User: The target is a toprim domain-containing protein from Streptosporangiaceae: MRGSPAEEYLTSRALTPDSIRSFQLGYVADSMPGHEPYAGRLAIPYLSPDRVTLQIRFRRIGDGDGAKYLTVPGDTPRPFNTRALELDSPIICICEGEMDAITATQAALPAIAIPGVSAWRKEWALALHQYDHVFVLADNDDKGQGKKLGETIAKHSDNVRIVLMPEGHDVNSFVQEHGSQALLEKVGINDQ

The starting minibinder is: MRKNENIRAIVRAARRPGEDELRLFLFVPVRDEDGNVKVYGVDEDGKPASEAILEIVLRDMLR

Structure prediction before any mutation:
Amino acid sequence: MRGSPAEEYLTSRALTPDSIRSFQLGYVADSMPGHEPYAGRLAIPYLSPDRVTLQIRFRRIGDGDGAKYLTVPGDTPRPFNTRALELDSPIICICEGEMDAITATQAALPAIAIPGVSAWRKEWALALHQYDHVFVLADNDDKGQGKKLGETIAKHSDNVRIVLMPEGHDVNSFVQEHGSQALLEKVGINDQ
Amino acid sequence: MRKNENIRAIVRAARRPGEDELRLFLFVPVRDEDGNVKVYGVDEDGKPASEAILEIVLRDMLR
């Protein structure tokens, strides 16, 4: 990771060294045997709360050709950062992307990611009932996919609030521009 | 189930007996009609956790 294009990219997205280490973010070097289809991509492992890797998603770092994300054939879509569900907190945040969940975690918000509706199962709502508030931190783009995800989740739990980012922002870009405290204020959590 | 109680959901990676594939399991305390707390365990496909897996998680919850 250190000195790689991925480290530069993650630093440019305001991810800290502690987050890179804690989330075990990696880089697929061009010469890694058995990983040739994923070469040059950011490796994003999906860790259980007890730190077992269940799958890795591979993100394109640039604007090159090919899919933005690759998975290993046979991988099951699933929530990211499920350790957040075990924190003793009255709230939980749900983000669309892994980068957004990491960014919210850096802001001291317990956060998971649901990257697309295929990663949502109604059984996960059982975990949401334990919270006073569930905040869906929704991207604000022309397609409204984050708002639709929030509405889907809200069908299965009464405690869901959709917190829409400003136009053109996701959680990561919002925090880059306005800081972590601004995110806390958006969800109604203030330092005292 | 009441919010803000100390009984939190537990998520674990485990293999079903005889299988090599890791799965996520979700374990949630649920209060039944009689007021007893029962732990409901499912994998990420919605299938119930095996009794062996549930027993391991129940030990962790009691610690």
């Amino acid at each position: 990771m250190r000195g790689s294009p991925a480290e530069e990219y993650l630093t440019s997205r305001a991810l800290t060294p502690d987050s890179i280490r804690s989330f075990q973010l990696g880089y697929v070097a061009d010469s890694m045997p058995g990983h040739e289809p994923y070469a040059g991509r950011l490796a994003i492992p999906y860790l259980s709360p007890d730190r077992v890797t269940l799958q890795i998603r591979f993100r394109r770092i640039g604007d090159g050709d090919g899919a933005k994300y690759l998975t290993v054939p046979g991988d099951t879509p699933r929530p990211f950062n499920t350790r957040a569900l075990e924190l003793d907190s009255p709230i939980i945040c749900i983000c669309e992307g892994e980068m957004d969940a990491i960014t919210a975690t850096q802001a001291a918000l317990p956060a998971i990611a649901i990257p697309g509706v295929s990663a949502w199962r109604k059984e996960w709502a059982l975990a949401l009932h334990q919270y006073d508030h569930v905040f869906v931190l929704a991207d604000n783009d022309d397609k409204g996919q984050g708002k639709k995800l929030g509405e889907t989740i809200a069908k299965h739990s009464d405690n869901v609030r959709i917190v829409l980012m400003p136009e053109g922002h996701d959680v990561n870009s919002f925090v880059q521009e306005h800081g972590s405290q601004a995110l806390l204020e958006k969800v109604g959590i203030n330092d005292q | 189930m009441r919010k803000n109680e100390n009984i939190r959901a537990i998520v674990r990676a485990a293999r079903r007996p005889g299988e090599d594939e890791l799965r996520l399991f979700l374990f949630v305390p649920v209060r039944d009609e009689d007021g007893n707390v029962k732990v409901y365990g499912v994998d990420e496909d919605g299938k119930p956790a095996s009794e062996a897996i549930l027993e391991i998680v129940l030990r962790d919850m009691l610690r």

All structures and binding changes here are computed predictions, not measurements.

Up, down, or flat: how do p.Glu21Phe and p.Glu44Met affect binding?

Model: Far down, by prediction, so the start remains the working design. Binder loop residue Glu44 had a salt bridge to target Arg78, which methionine cannot form, while Glu21 only grazed the target. That lost charge may matter, but the candidate cannot be placed reliably.

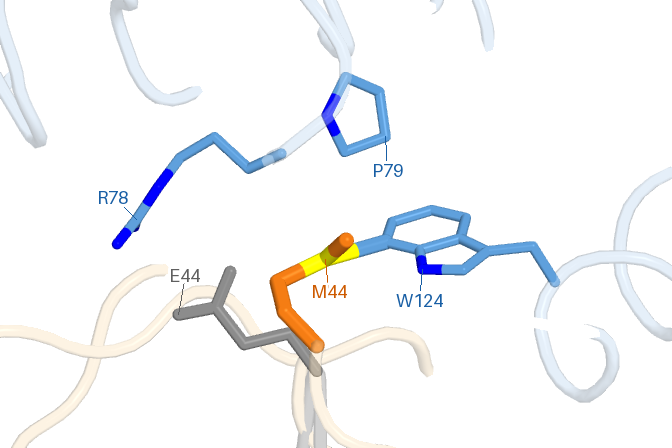
Substitution p.Glu44Met near target Arg78 and Trp124, with the old side chain gray, the new orange and target residues blue. Here and below, any dashes link polar atoms that lie close in one sampled model; the text follows the consensus of the predictions, so the two can differ.

User: True or false: p.Ala9Val with p.Tyr40Phe would cost some binding.

Model: False; predicted binding improves, and both carry forward. On the binder's first strand, Val9 keeps alanine's contact with target Ala127 and adds packing against Leu85 and Gln130. Either ring at binder position 40 meets target Leu126, so valine's extra nonpolar bulk is the likelier contributor.

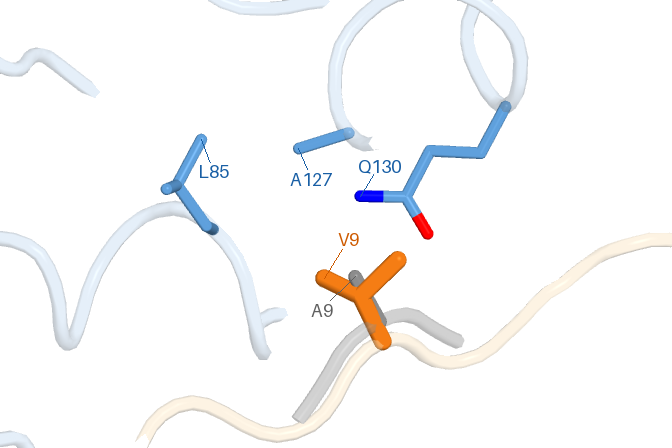
Substitution p.Ala9Val beside target Leu85, Ala127 and Gln130.

User: Would you expect p.Val11Phe with p.Glu21Arg to loosen the binder's hold?

Model: Yes, the modelled hold loosens. Phe11, on the binder's first strand, adds contacts with target Leu85 and Ala127, but binder Val9 loses a backbone hydrogen bond and Leu24 loses packing. Binder Arg21 hydrogen-bonds to target Thr76 yet sits near Arg78, which may repel it.

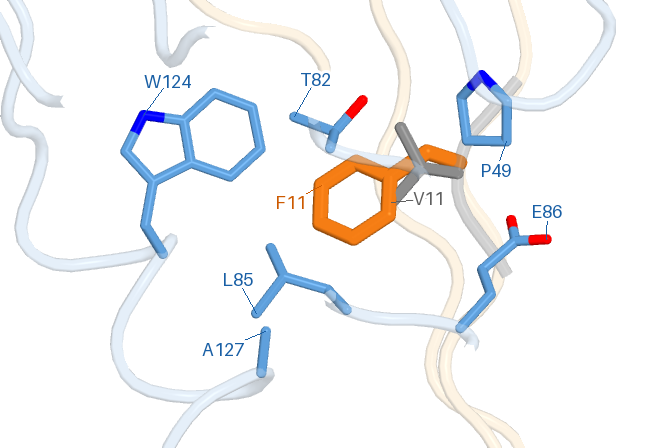
Substitution p.Val11Phe among target Pro49, Thr82, Leu85 and Trp124.

User: Weaker or stronger: the binder with p.Ile7Arg and p.Glu44Asp?

Model: Stronger, by prediction, making this the working design. Binder loop residue Arg7 rests against target Gln130, which isoleucine only brushed. The binder's shorter Asp44 keeps the salt bridge to target Arg78 and also packs against it. Either substitution could be responsible.

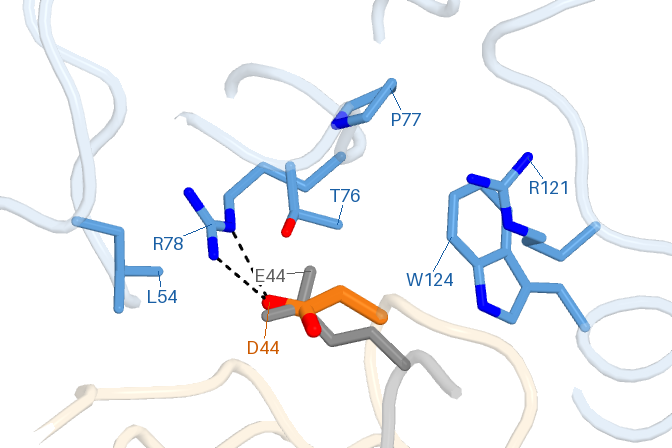
Substitution p.Glu44Asp near target Thr76, Arg78 and Arg121.

User: If p.Arg8Lys and p.Val42Leu were the only differences from the working design, would binding remain the same?

Model: No, it is predicted to decrease. Binder position 8 goes from skimming target Gln130 to touching Glu86, while position 42, on the binder's third strand, stays against target Glu123. Binder Val9 loses contact with target Tyr131, a possible cause.

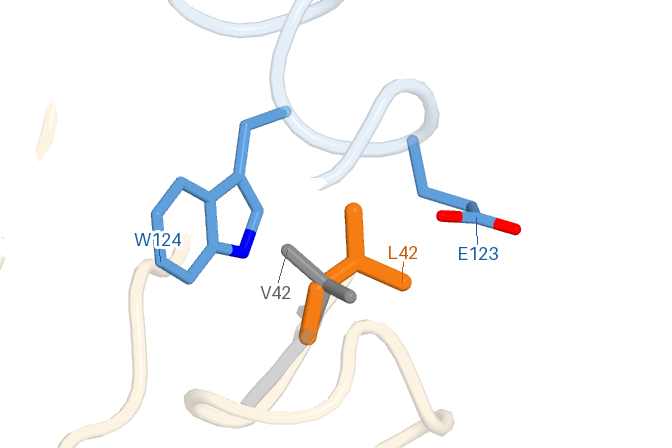
Substitution p.Val42Leu beside target Glu123 and Trp124.

User: Up, down, or flat with p.Val11Asn and p.Val28Tyr?

Model: Down, as modelled. Binder Asn11 gains hydrogen bonds to target Thr82 but gives up valine's packing against Leu85, suggesting that a polar group suits this spot poorly. Tyr28, on the binder's second strand, keeps the same partners but could share the blame.

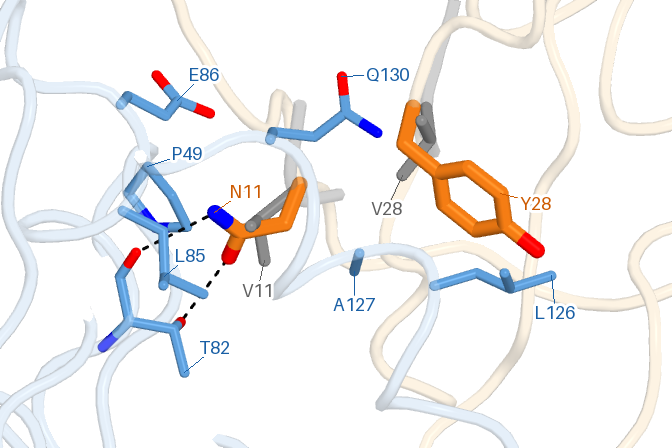
Substitutions p.Val11Asn and p.Val28Tyr with target Thr82, Leu85, Leu126 and Gln130.

User: True or false: p.Glu21Tyr with p.Asp44Ile would cost some binding.

Model: True, the predicted loss is large, and no dependable complex emerges. Binder Glu21 hardly touched the target, so suspicion falls on isoleucine, which cannot replace aspartate's charge pairing with target Arg78.

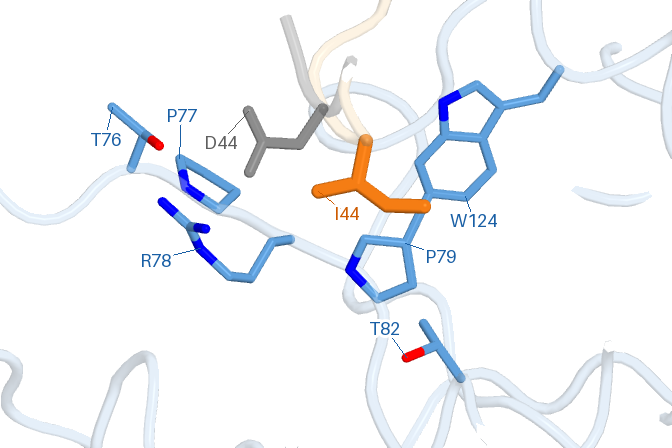
Substitution p.Asp44Ile near target Thr76, Arg78 and Trp124.

User: Would p.Ile10Lys with p.Val42His loosen the hold?

Model: Yes, it is expected to loosen. Binder position 10 stays marginal, and His42 keeps contact with target Glu123 while adding a backbone hydrogen bond to Trp124. However, binder Val9 loses its packing against target Leu85, Gln130 and Tyr131, which may outweigh that gain.

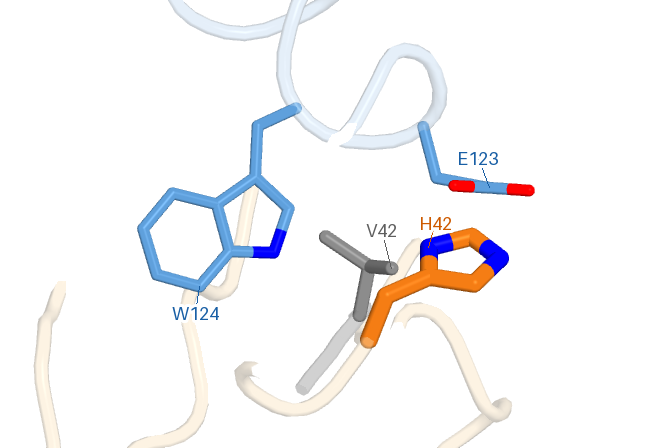
Substitution p.Val42His beside target Glu123 and Trp124.

User: Weaker or stronger with p.Leu24Lys and p.Asp44Glu?

Model: Much weaker in the prediction, with no reliable placement. Leu24, on the binder's second strand, lay against target Ser48, Leu54 and Thr82, where burying a charge is probably costly. Lengthening the acid that pairs with target Arg78 may also hurt.

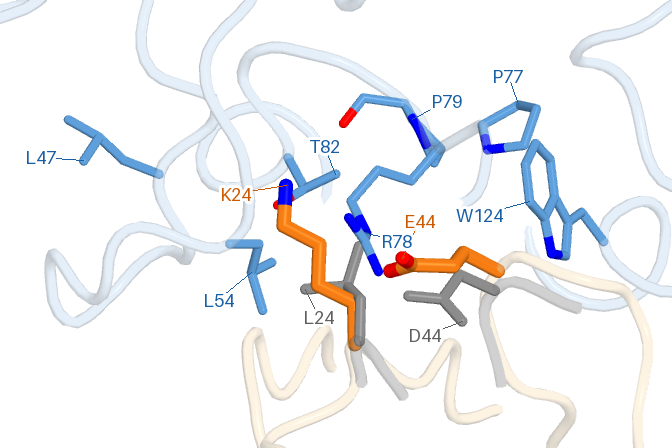
Substitutions p.Leu24Lys and p.Asp44Glu, overlaid on the earlier design's pose, near target Leu54, Arg78 and Thr82.

User: With only p.Phe40Tyr, p.Ala52Ser and p.Met61Phe, would binding remain the same?

Model: No, computed binding increases, and all three join the working design. Binder Phe40 only grazed target Leu126, and neither the binder's restored Tyr40 nor its helix residues Ser52 and Phe61 touch the target steadily. Their contacts don't explain the gain, though elsewhere binder Arg8 adds a backbone hydrogen bond to target Gln130.

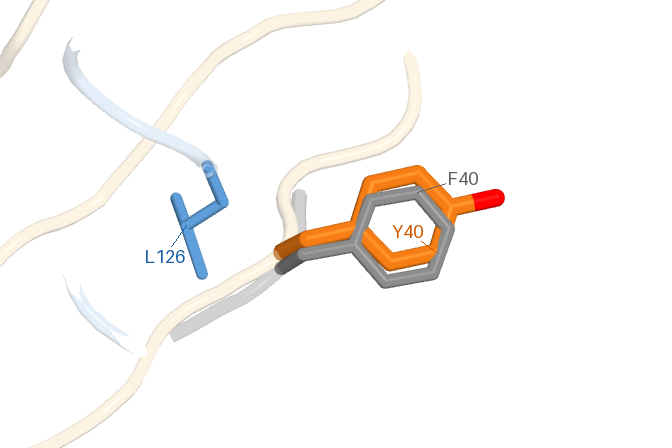
Substitution p.Phe40Tyr with target Leu126.

User: Up, down, or flat with p.Ile10Val, p.Arg23Tyr and p.Asp45Leu?

Model: Sharply down, by prediction. Binder positions 10 and 23 remain peripheral. In the binder's loop, position 45 trades a salt bridge with target Arg121 for packing against Thr76, probably the main cost.

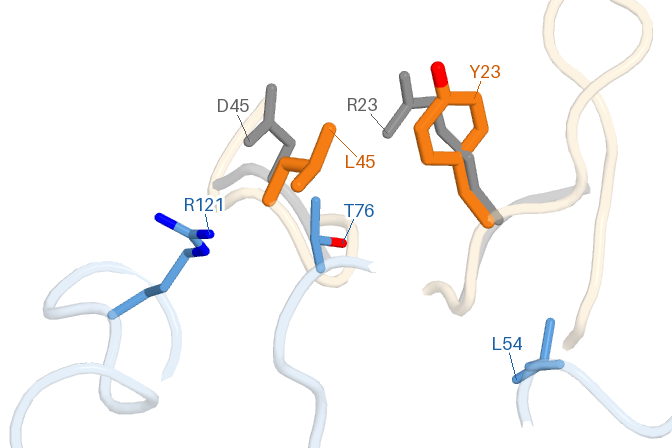
Substitutions p.Asp45Leu and p.Arg23Tyr with target Leu54, Thr76 and Arg121.

User: True or false: p.Val28Ala with p.Asp44Glu would cost some binding.

Model: True, much predicted binding is lost. The binder's smaller Ala28 no longer reaches target Ala127. Binder Glu44 keeps the salt bridge but loses aspartate's packing against target Thr76 and Arg78, hinting that fit matters alongside charge.

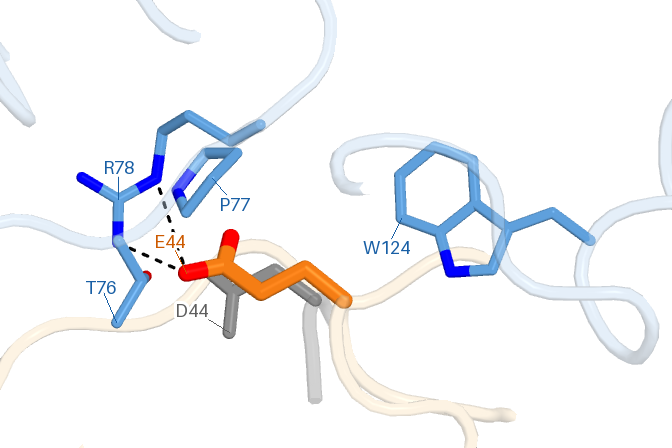
Substitution p.Asp44Glu beside target Thr76 and Arg78.

User: Would you expect p.Val11Leu, p.Ala13Ser and p.Leu22Gln to loosen the hold?

Model: Yes, the modelled hold loosens greatly. Binder Leu11 exchanges target Thr82 for Trp124, binder Ser13 adds a hydrogen bond to target Asp50, and binder Gln22 leaves target Leu54 for Val52. The whole binder shifts, perhaps to accommodate the larger side chains, and its Val9 loses packing.

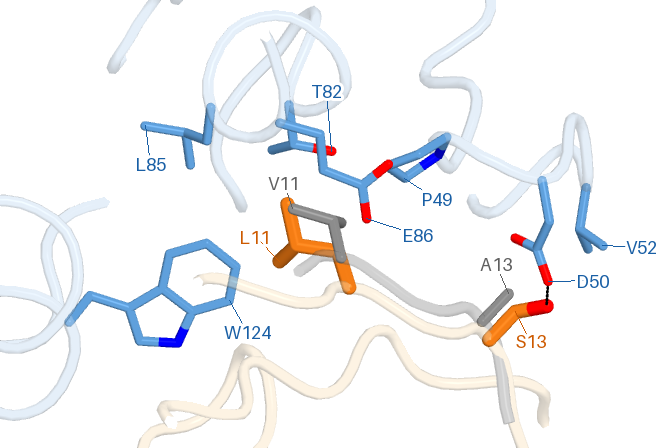
Substitutions p.Val11Leu and p.Ala13Ser among target Pro49, Asp50, Val52 and Leu85.

User: Weaker or stronger with p.Arg23Gln, p.Leu26Val and p.Val30Ile?

Model: Far weaker, as computed. Along the binder's second strand, position 23 stays marginal and Ile30 gains contact with target Leu126, but binder Val26 loses leucine's packing against target Trp124. Valine may be too short to reach that ring.

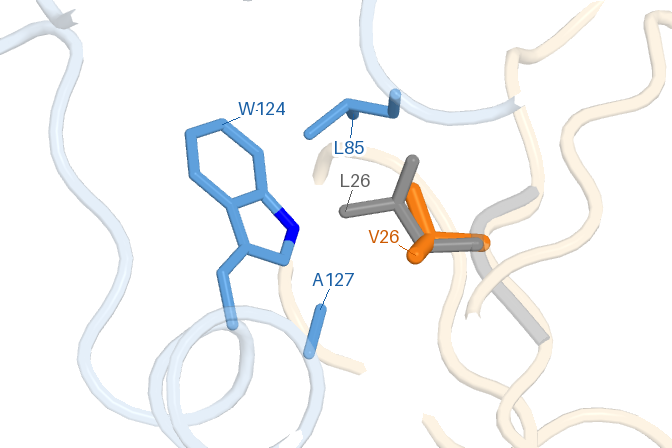
Substitution p.Leu26Val near target Leu85, Trp124 and Ala127.

User: With only p.Arg8Lys, p.Pro29Val and p.Asp44Glu, would binding stay the same?

Model: No, it is predicted to fall steeply. Binder Arg8 hydrogen-bonded to the backbone of target Ser89 and Gln130 and lay against Pro90 and Tyr131; lysine, lacking arginine's broad tip, merely brushes Gln130. Binder position 29 also loses a backbone hydrogen bond, and Glu44 again packs less, so all three may contribute.

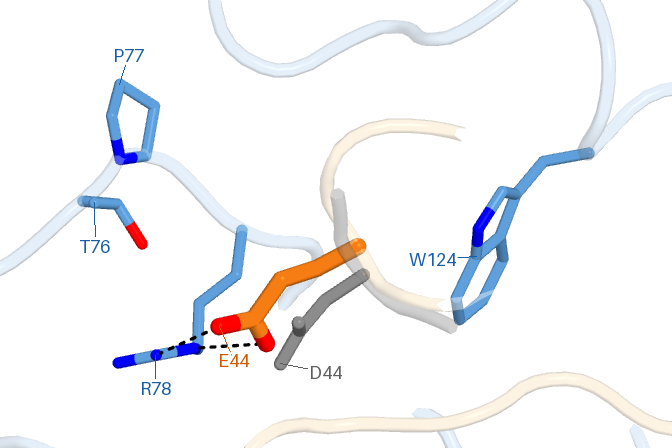
Substitution p.Asp44Glu with target Thr76, Pro77, Arg78 and Trp124.

User: Up, down, or flat with p.Arg12His, p.Asp43Thr and p.Gly46Tyr?

Model: Far down in the prediction, without a trustworthy structure. Histidine is unlikely to preserve binder Arg12's salt bridge to target Glu86. Binder Asp43 had a backbone hydrogen bond to target Trp124, and replacing binder Gly46 might crowd target Arg121 and Glu123.

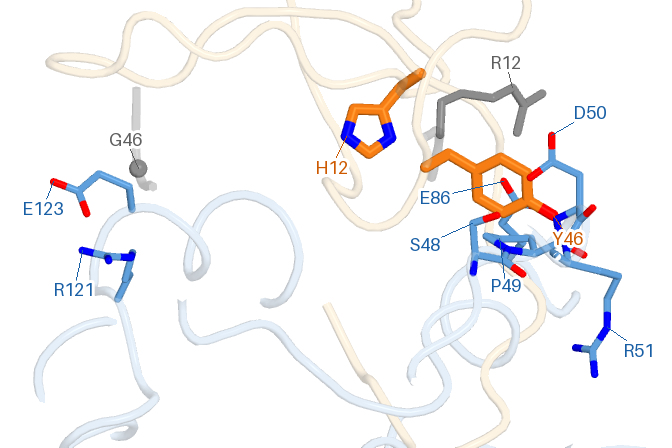
Substitutions p.Gly46Tyr and p.Arg12His, overlaid on the earlier design's pose, near target Glu86, Arg121 and Glu123.

User: True or false: p.Val11Ala with p.Gly46Gln would cost some binding.

Model: True, the expected loss is large, and the binder's position becomes uncertain. Alanine probably underfills binder Val11's site among target Pro49, Thr82, Leu85 and Glu86, while glutamine adds bulk where glycine scarcely touched the target.

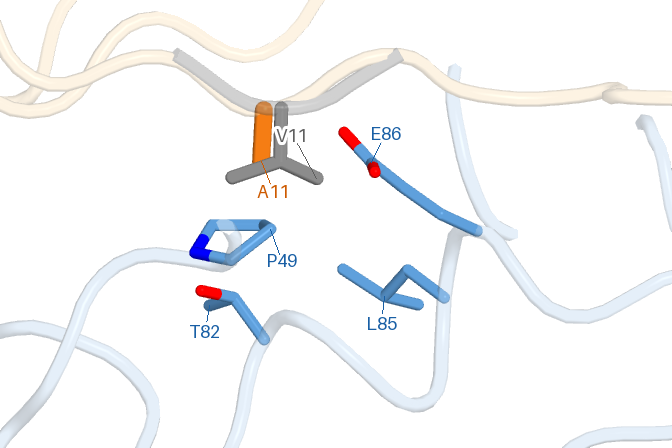
Substitution p.Val11Ala among target Pro49, Thr82, Leu85 and Glu86.

User: Would p.Arg23Asn with p.Leu24Gly loosen the hold?

Model: Yes, severely by prediction, leaving no convincing bound arrangement. Binder Arg23 was peripheral, but glycine removes the leucine side chain that met target Leu54 and Thr82, and may also destabilize the strand.

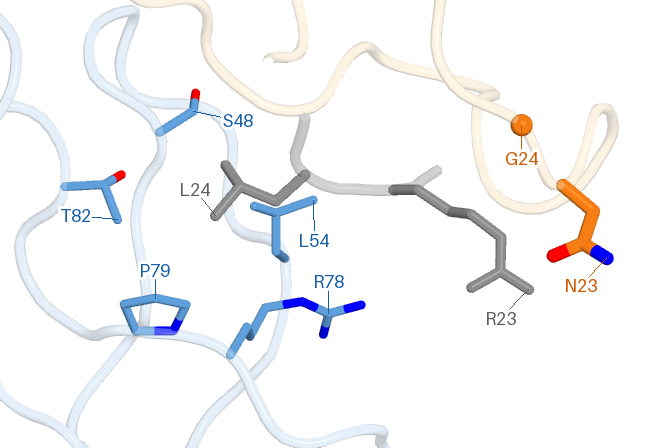
Substitutions p.Leu24Gly and p.Arg23Asn, overlaid on the earlier design's pose, near target Leu54 and Thr82.

User: Which design comes out best, and what does this target want?

Model: The working design with p.Ile7Arg, p.Ala9Val, p.Glu44Asp, p.Ala52Ser and p.Met61Phe has a confidently modelled interface and is predicted to bind far better than the start: MRKNENRRVIVRAARRPGEDELRLFLFVPVRDEDGNVKVYGVDDDGKPASESILEIVLRDFLR

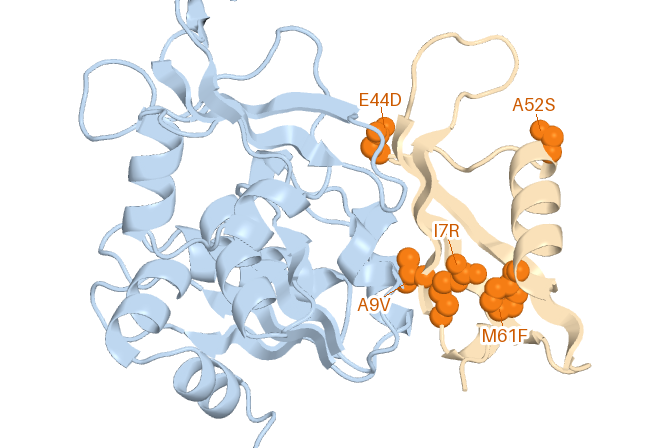
The final complex, with the target pale blue, the binder pale orange and side chains that differ from the start as orange spheres.

Substitutions always came in groups, so individual preferences are inferences. The predictions favor closely sized nonpolar side chains on the binder's strands: Val9 and Val11 around target Leu85, Leu24 against target Leu54 and Thr82, Leu26 against target Trp124, and Val28 and Val42 beside target Leu126.

Around that core, they favor binder Arg8 reaching the target backbone, and three salt bridges: binder Arg12 to target Glu86, binder Asp44 to target Arg78, and binder Asp45 to target Arg121. In the binder, they disfavor removing those charges, lengthening Asp44, making Val11 larger, smaller or polar, enlarging Val42, charging position 24, or shortening either core leucine.